Side-chain changes in a minibinder against the Prop effector

The target was the Prop effector from Pectobacteriaceae, or possibly one domain of it. Its binding site was largely helical, combining a patch of hydrophobic residues and glycines with a polar stretch rich in glutamines and charged side chains.

Target sequence: MMTENTRTVLRLKRATVSTATTSGHVTADTSRATEKTSNKQNRKNRKKLERLVSLWPDAFNLENPRPLAIGIDKAMAADIERRQLSGAGSLRFSLGLYVHRSAYIKALAAGGQRYDLNGNPQGDVTAEQQERARAQRKQKKALRTEDAKCD

Starting sequence of the 67-residue binder: SEYIRRELQRIMDFFMNNEGGTISDAEFRSHMRTLDRLMRMARGSARLRYNVLFMKYMVEGYKHGEF

Here is the predicted structure of the unmutated complex.
Amino acid sequence: MMTENTRTVLRLKRATVSTATTSGHVTADTSRATEKTSNKQNRKNRKKLERLVSLWPDAFNLENPRPLAIGIDKAMAADIERRQLSGAGSLRFSLGLYVHRSAYIKALAAGGQRYDLNGNPQGDVTAEQQERARAQRKQKKALRTEDAKCD
Amino acid sequence: SEYIRRELQRIMDFFMNNEGGTISDAEFRSHMRTLDRLMRMARGSARLRYNVLFMKYMVEGYKHGEF
């Protein structure tokens, strides 16, 4: 059965869609240091996302994200200081990870209301912002198509 | 690959240490030029290109305050 012999590698193509931290690595004969670093980074990034959600569960949802209010980064910074939270730089990085996930970009492209750290409506996604999100999705799709060709 | 990662980390460290600060238009353009160059250098790796693309949109987000 030739399909059982496809255990090699092919699962990696599906793993490249989400955040910049997803493993796109190929197996053992490729650069081992690069793969090891990538896997460690993916685990760290997942933990960063989980912490972000635990701190602001009304704002962040990995499965069903909603557009975030303009200036959410400043609101986070203020809340971090008020609550004396550690790792302000890590949390800013986690925001970057979150807004780059395909699910978030899709939510921006769909438009609608934006929500603050408490889950209250604050502002809207403008038509221009929607178009930027659509362009961003197109660019990511083009990168995936180009990568598949290079294999 | 290590060169690209170091350059991305240097840009990330600049933004993370710049405590929510703004950057000049010249600094923004310089970072974007660097990232465009890194995108071309990463042609053989989708993972590296995603990392560069991530950094580009992060720099734009922090430049404009839009996420």

All structures and outcomes described here were computed, and remain plausible predictions untested by experiment. The binder initially met the target through its first and third helices and its tail. Each step altered the working design, meaning the best variant so far, and was compared with it.

Step 1 changed methionine 58 to leucine and glycine 61 to threonine in the binder's third helix, and the variant ranked higher. Met58 had only grazed the target's Gly96 and His100, whereas Leu58 settled against that glycine, and Thr61 brushed the target's Val99. Glycine leaves a helix surface open for a hydrophobic side chain to cover, which may have helped, although the binder also shifted and lost some tail contacts. Both changes were kept.

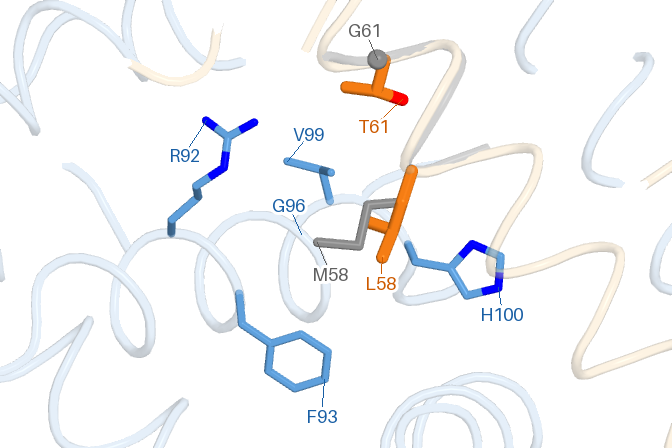
Methionine 58 to leucine and glycine 61 to threonine, with old side chains in gray, new ones in orange, and target residues including Gly96, Val99 and His100 in blue. Only one of the repeated predictions is pictured each time, with dashes for its possible hydrogen bonds; the text follows the consensus of the predictions, so the two can differ.

Step 2 combined glutamate 2 to proline and asparagine 18 to leucine in the first helix with phenylalanine 54 to methionine in the third, and was predicted to improve binding. Position 2 stayed clear of the target, and position 18 still skimmed the target's Arg92. Flexible Met54 lay against the target's Val9 and Lys140, where the phenylalanine had met His100. As the binder moved, its Arg47 gained a salt bridge to the target's Asp147 and its Thr61 a hydrogen bond to the target's His100, so the benefit may have been indirect. All three changes were carried forward.

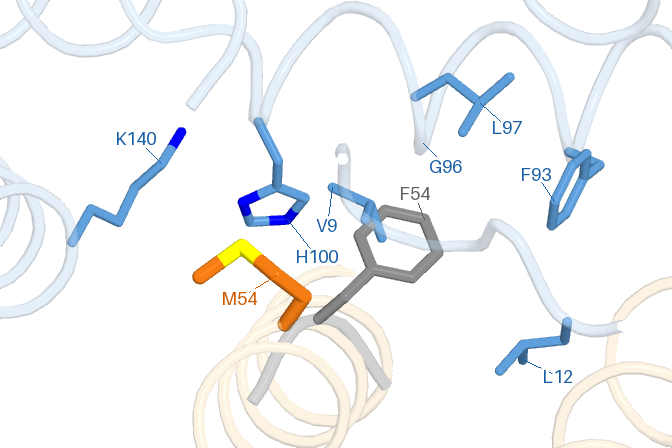
Phenylalanine 54 to methionine, with the target's Val9, His100 and Lys140.

In step 3, arginine 5 to leucine and glycine 20 to lysine were together predicted to be deleterious. Leu5, in the first helix, traded glancing contacts for packing against the target's Leu12, and Lys20, in the following loop, made a backbone hydrogen bond to the target's Arg92. The binder's Met16 lost the target's Gly89, but contacts were mostly gained and did not explain the result. Neither change was kept.

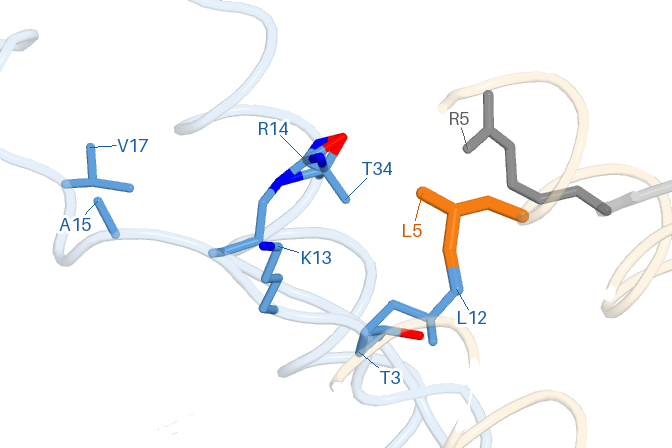
Arginine 5 to leucine, with the target's Leu12, Lys13, Arg14 and Ala15.

Step 4 changed methionine 12 to leucine, methionine 16 to valine and methionine 55 to leucine, and ranked far lower. In the first helix, Met16 had spanned the target's Gly89, Ser90 and Phe93, but valine reached only Phe93. The binder's Leu12 retained the target's Phe93, and position 55 stayed outside the interface. Valine's short reach and weaker preference for helices offered a possible explanation. The working design stood.

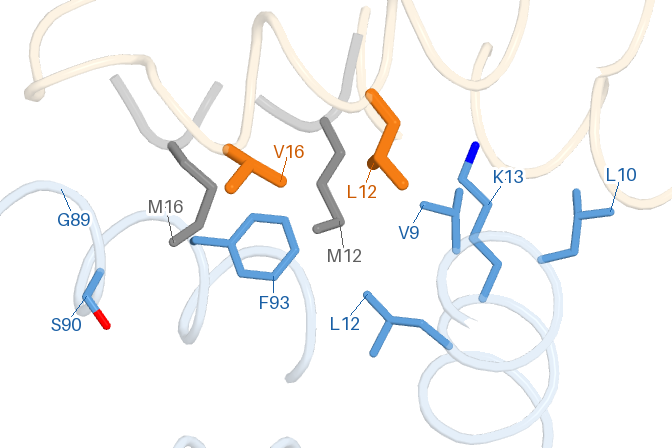
Methionine 12 to leucine and methionine 16 to valine, with the target's Gly89, Ser90 and Phe93.

Step 5, leucine 48 to tyrosine with arginine 49 to lysine in the third helix, was predicted to destabilize the complex. Position 48 had no lasting target contact either way, and Lys49 preserved the arginine's packing against the target's Leu143 and salt bridge to Glu146. The binder shifted, but the contacts gave no clear cause. Both changes were dropped.

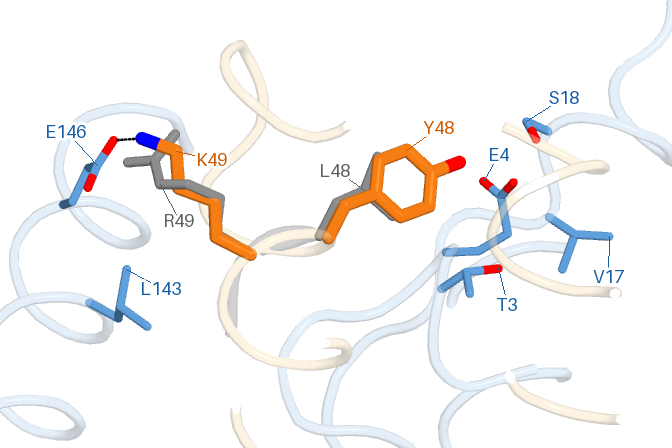
Leucine 48 to tyrosine and arginine 49 to lysine, with the target's Leu143 and Glu146.

Step 6 changed methionine 12 to phenylalanine, arginine 47 to glutamate and methionine 54 to tryptophan, and was predicted to impair binding severely. Glu47 lost the salt bridge to the target's Asp147, as expected when a favorable charge is reversed. Bulky Trp54 left the target's Val9 and Lys140 for His100, while Phe12 stayed against the target's Phe93. Charge and size may both have contributed, and the set was discarded.

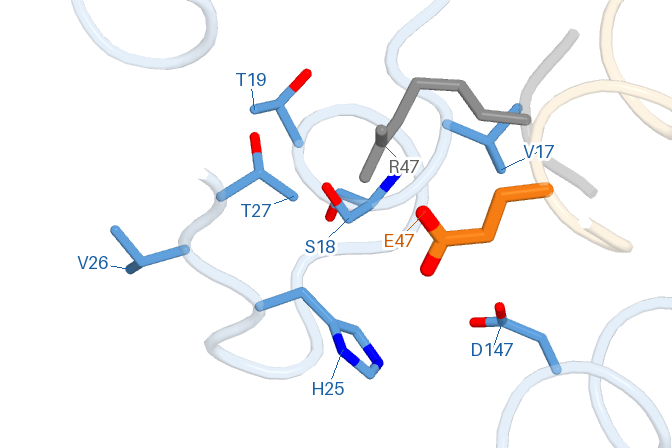
Arginine 47 to glutamate, with target residues including Asp147.

In step 7, methionine 12 to arginine and tyrosine 57 to tryptophan were predicted to stabilize the complex greatly. Tyr57, in the third helix, had rested against the target's His100, Gln136 and Lys140 and hydrogen-bonded to Gln139. Tryptophan gave up that bond but packed against all of them, suggesting that a broad ring suited the carbon-rich portions of these polar side chains. Arg12 kept the target's Phe93 but lost its Leu12, and the repositioned binder added packing through Leu58 and Thr61. Both changes entered the working design, their contributions unseparated.

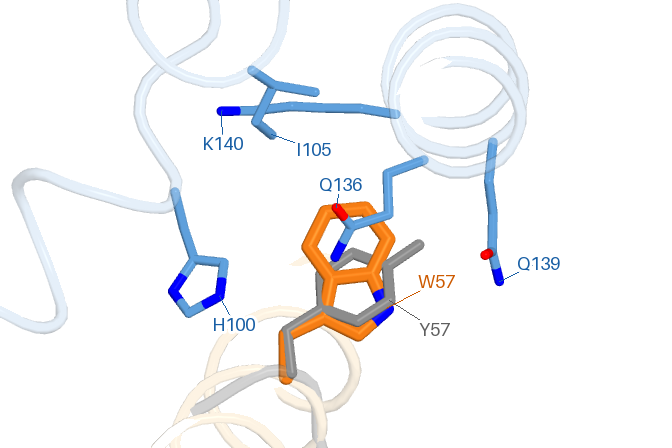
Tyrosine 57 to tryptophan, with the target's His100, Gln136, Gln139 and Lys140.

Step 8 changed leucine 18 to glutamate and tryptophan 57 to tyrosine, and the pair ranked far lower. Tyr57 recovered its hydrogen bond to the target's Gln139 but no longer packed against that residue or Lys140. Glu18 lost the backbone hydrogen bond that leucine had by then formed with the target's Arg92. This was consistent with a preference for the larger ring, though the glutamate could also have been costly. Neither was retained.

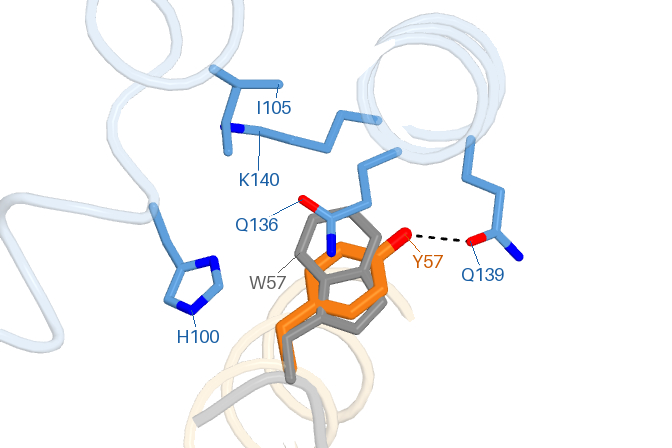
Tryptophan 57 to tyrosine, with the target's His100, Gln136, Gln139 and Lys140.

Step 9 paired methionine 54 to aspartate with phenylalanine 67 to tyrosine, and was predicted to be strongly deleterious. Asp54 formed a salt bridge with the target's Lys140, and Tyr67, at the tail's end, added a hydrogen bond to the target's Arg92. However, the binder moved, and its Phe15 and Leu18 lost their backbone bonds to that arginine. Polar groups must shed water to enter an interface, and the new bonds may not have repaid that cost. The pair was dropped.

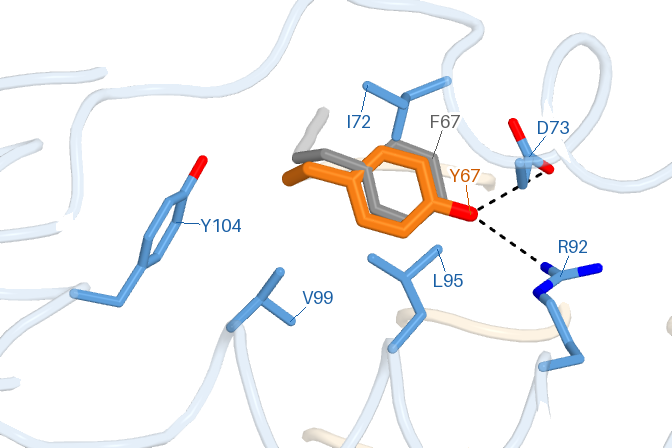
Phenylalanine 67 to tyrosine, with the target's Asp73, Arg92, Leu95 and Val99.

Step 10, arginine 49 to lysine with phenylalanine 67 to isoleucine, was predicted to be roughly neutral. Lys49 maintained the salt bridge to the target's Glu146. Ile67 still touched the target's Leu95 and Val99, exchanging Ile72 and Asp73 for Leu68. Preserving charge at one position and hydrophobicity at the other may have sufficed, though opposing effects could have cancelled. The working design was unchanged.

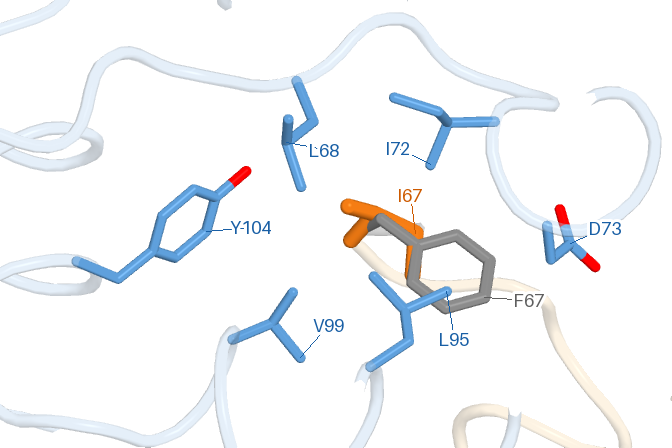
Phenylalanine 67 to isoleucine, with the target's Leu68, Ile72, Leu95 and Val99.

Step 11 changed leucine 53 to phenylalanine and leucine 58 to phenylalanine, and was predicted to destabilize the complex greatly. Both third-helix rings reached farther, Phe53 to the target's Lys140 and Phe58 to the target's His100. Yet the binder shifted, its Phe15 and Leu18 losing their backbone bonds to the target's Arg92. Extra bulk on one helix may have disturbed the seating of the other, and both changes were set aside.

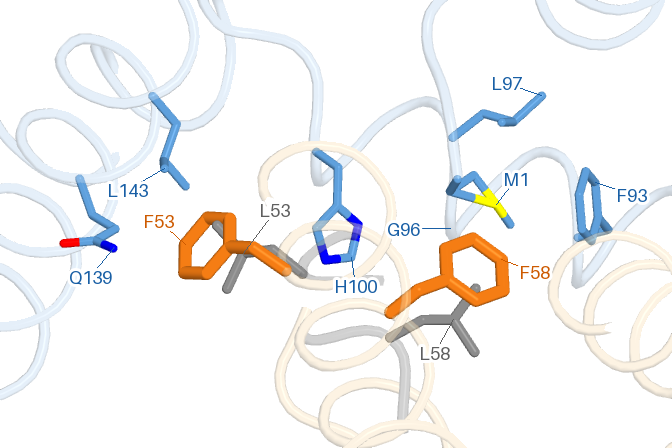
Leucines 53 and 58 to phenylalanine, with the target's Gly96, His100, Gln139 and Leu143.

With methionine 54 to histidine and leucine 58 to phenylalanine, step 12 ranked far lower. His54 kept the target's Lys140 and added Met1 and His100, while Phe58 touched the same residues as leucine had. The first helix again lost its backbone bonds to the target's Arg92, and the binder's Leu53 left the target's Leu143. Rigid rings perhaps fitted here less easily than aliphatic chains. Neither change was kept.

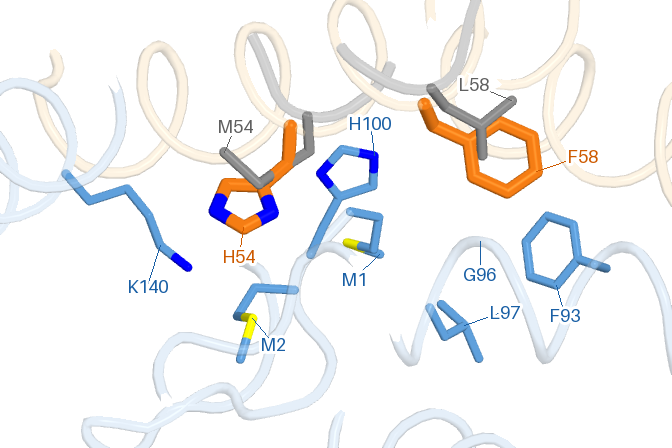
Methionine 54 to histidine and leucine 58 to phenylalanine, with the target's Phe93, Gly96, His100 and Lys140.

Step 13 brought together leucine 53 to alanine, leucine 58 to phenylalanine and tyrosine 62 to phenylalanine, and was predicted to impair binding sharply. Leu53 had covered the target's Gln139 and Leu143, but alanine scarcely reached the latter. Lacking a hydroxyl, Phe62 lost the side-chain hydrogen bond to the backbone of the target's Arg92, although its own backbone bonded to that residue. Phe58 found no new partner. Any of these third-helix changes could have contributed, and all were discarded.

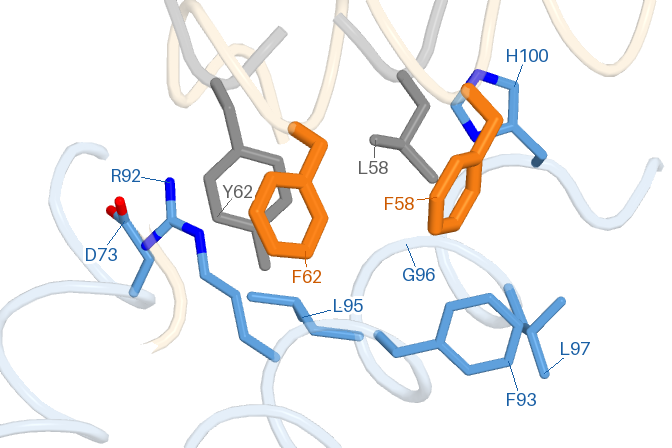
Leucine 58 to phenylalanine and tyrosine 62 to phenylalanine, with the target's Arg92, Phe93 and Gly96.

In step 14, arginine 49 to glutamate, leucine 53 to glycine and tryptophan 57 to leucine were predicted to be highly deleterious. Glu49 lost the salt bridge to the target's Glu146, Gly53 made no lasting contact, and Leu57 retained only the target's His100. Much of the third helix's hold on the polar stretch was gone, and glycine may also have loosened the helix itself. The working design stayed as it was.

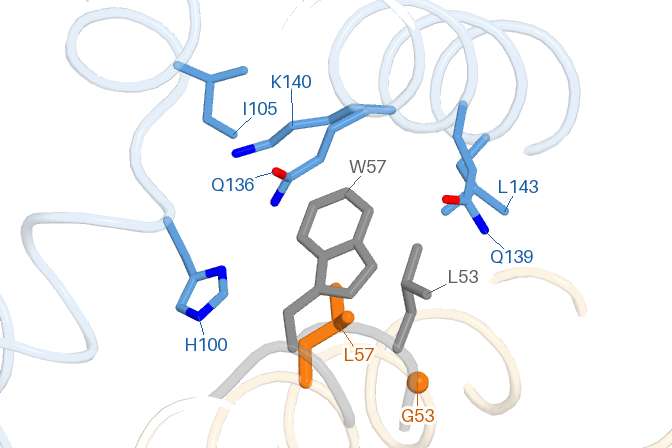
Leucine 53 to glycine and tryptophan 57 to leucine, with the target's His100, Gln139, Lys140 and Leu143.

Step 15 changed phenylalanine 15 to leucine and leucine 58 to methionine, and was predicted to be beneficial. Phe15 had bonded to the target's Arg92 through its backbone, whereas Leu15 nestled against the target's Phe93. Met58 covered the target's Phe93 and Gly96 and extended to Leu97. The binder's Glu19 and Gly21 took over backbone bonding to that arginine. A closer hydrophobic fit was a plausible reason, and both changes were kept. Methionine had been replaced in step 1, so its value may have depended on its neighbors.

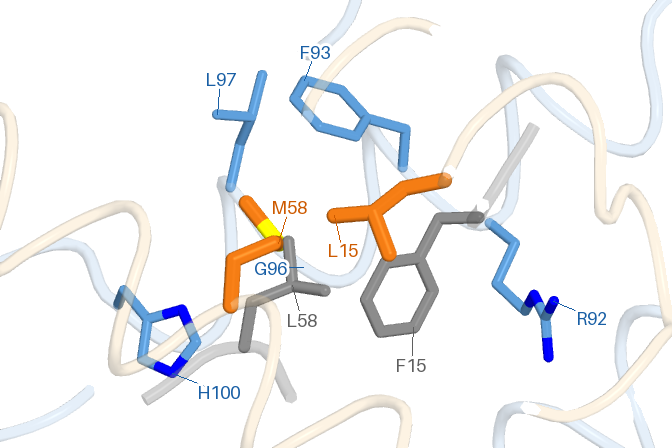
Phenylalanine 15 to leucine and leucine 58 to methionine, with the target's Arg92, Phe93, Gly96 and Leu97.

Step 16, tryptophan 57 to tyrosine with methionine 58 to phenylalanine, ranked lower. Tyr57 replaced packing against the target's Gln139 with a hydrogen bond. Phe58 reached the target's His100, against which the binder's Thr61 stopped packing. Both changes had appeared in earlier lower-ranked variants, so either could have been responsible, and neither was retained.

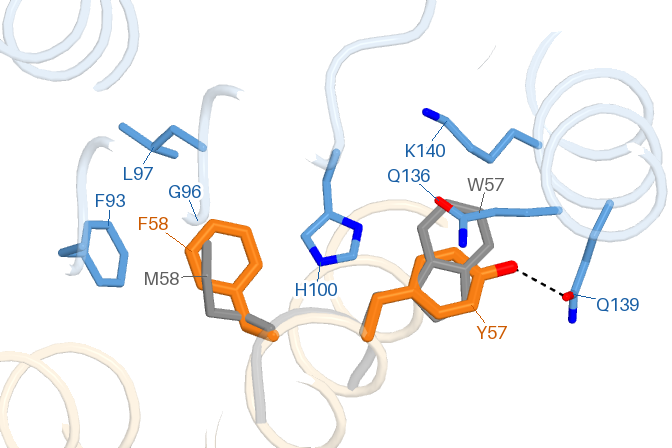
Tryptophan 57 to tyrosine and methionine 58 to phenylalanine, with the target's Phe93, His100, Gln139 and Lys140.

The best design overall came from step 15. It ranked far higher than the start, and its interface was predicted with confidence. It differed by Pro2, Arg12, Leu15, Leu18, Met54, Trp57 and Thr61.

Final sequence: SPYIRRELQRIRDFLMNLEGGTISDAEFRSHMRTLDRLMRMARGSARLRYNVLMMKWMVETYKHGEF

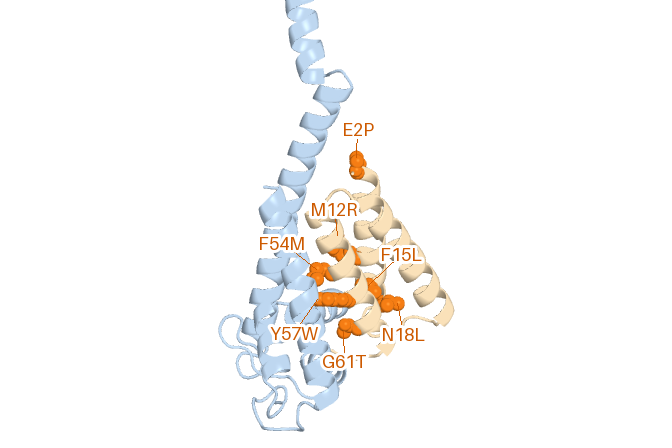
The whole final complex, with the target in pale blue, the binder in pale orange and side chains that differ from the start as orange spheres.

Because changes always came in groups, preferences at single positions remained inferences. Along the target's polar stretch, the predictions favored a broad tryptophan ring at binder position 57, leucine at 53 and flexible methionine at 54, with positive charges at 47 and 49 facing the target's Asp147 and Glu146. The binder's Tyr50 and Glu66 also made contacts but were never varied. Around the target's Phe93 and Gly96, the predictions favored leucine or methionine at binder positions 15, 16 and 58, and accommodated arginine at 12. The binder's Thr61 and Tyr62 supplied hydrogen bonds, and position 67 accepted phenylalanine or isoleucine. The predictions disfavored variants with reversed charges at 47 or 49, smaller side chains at 16, 53 or 57, phenylalanine at 53 or 58, or a ring or an acid at 54, even when these brought new contacts.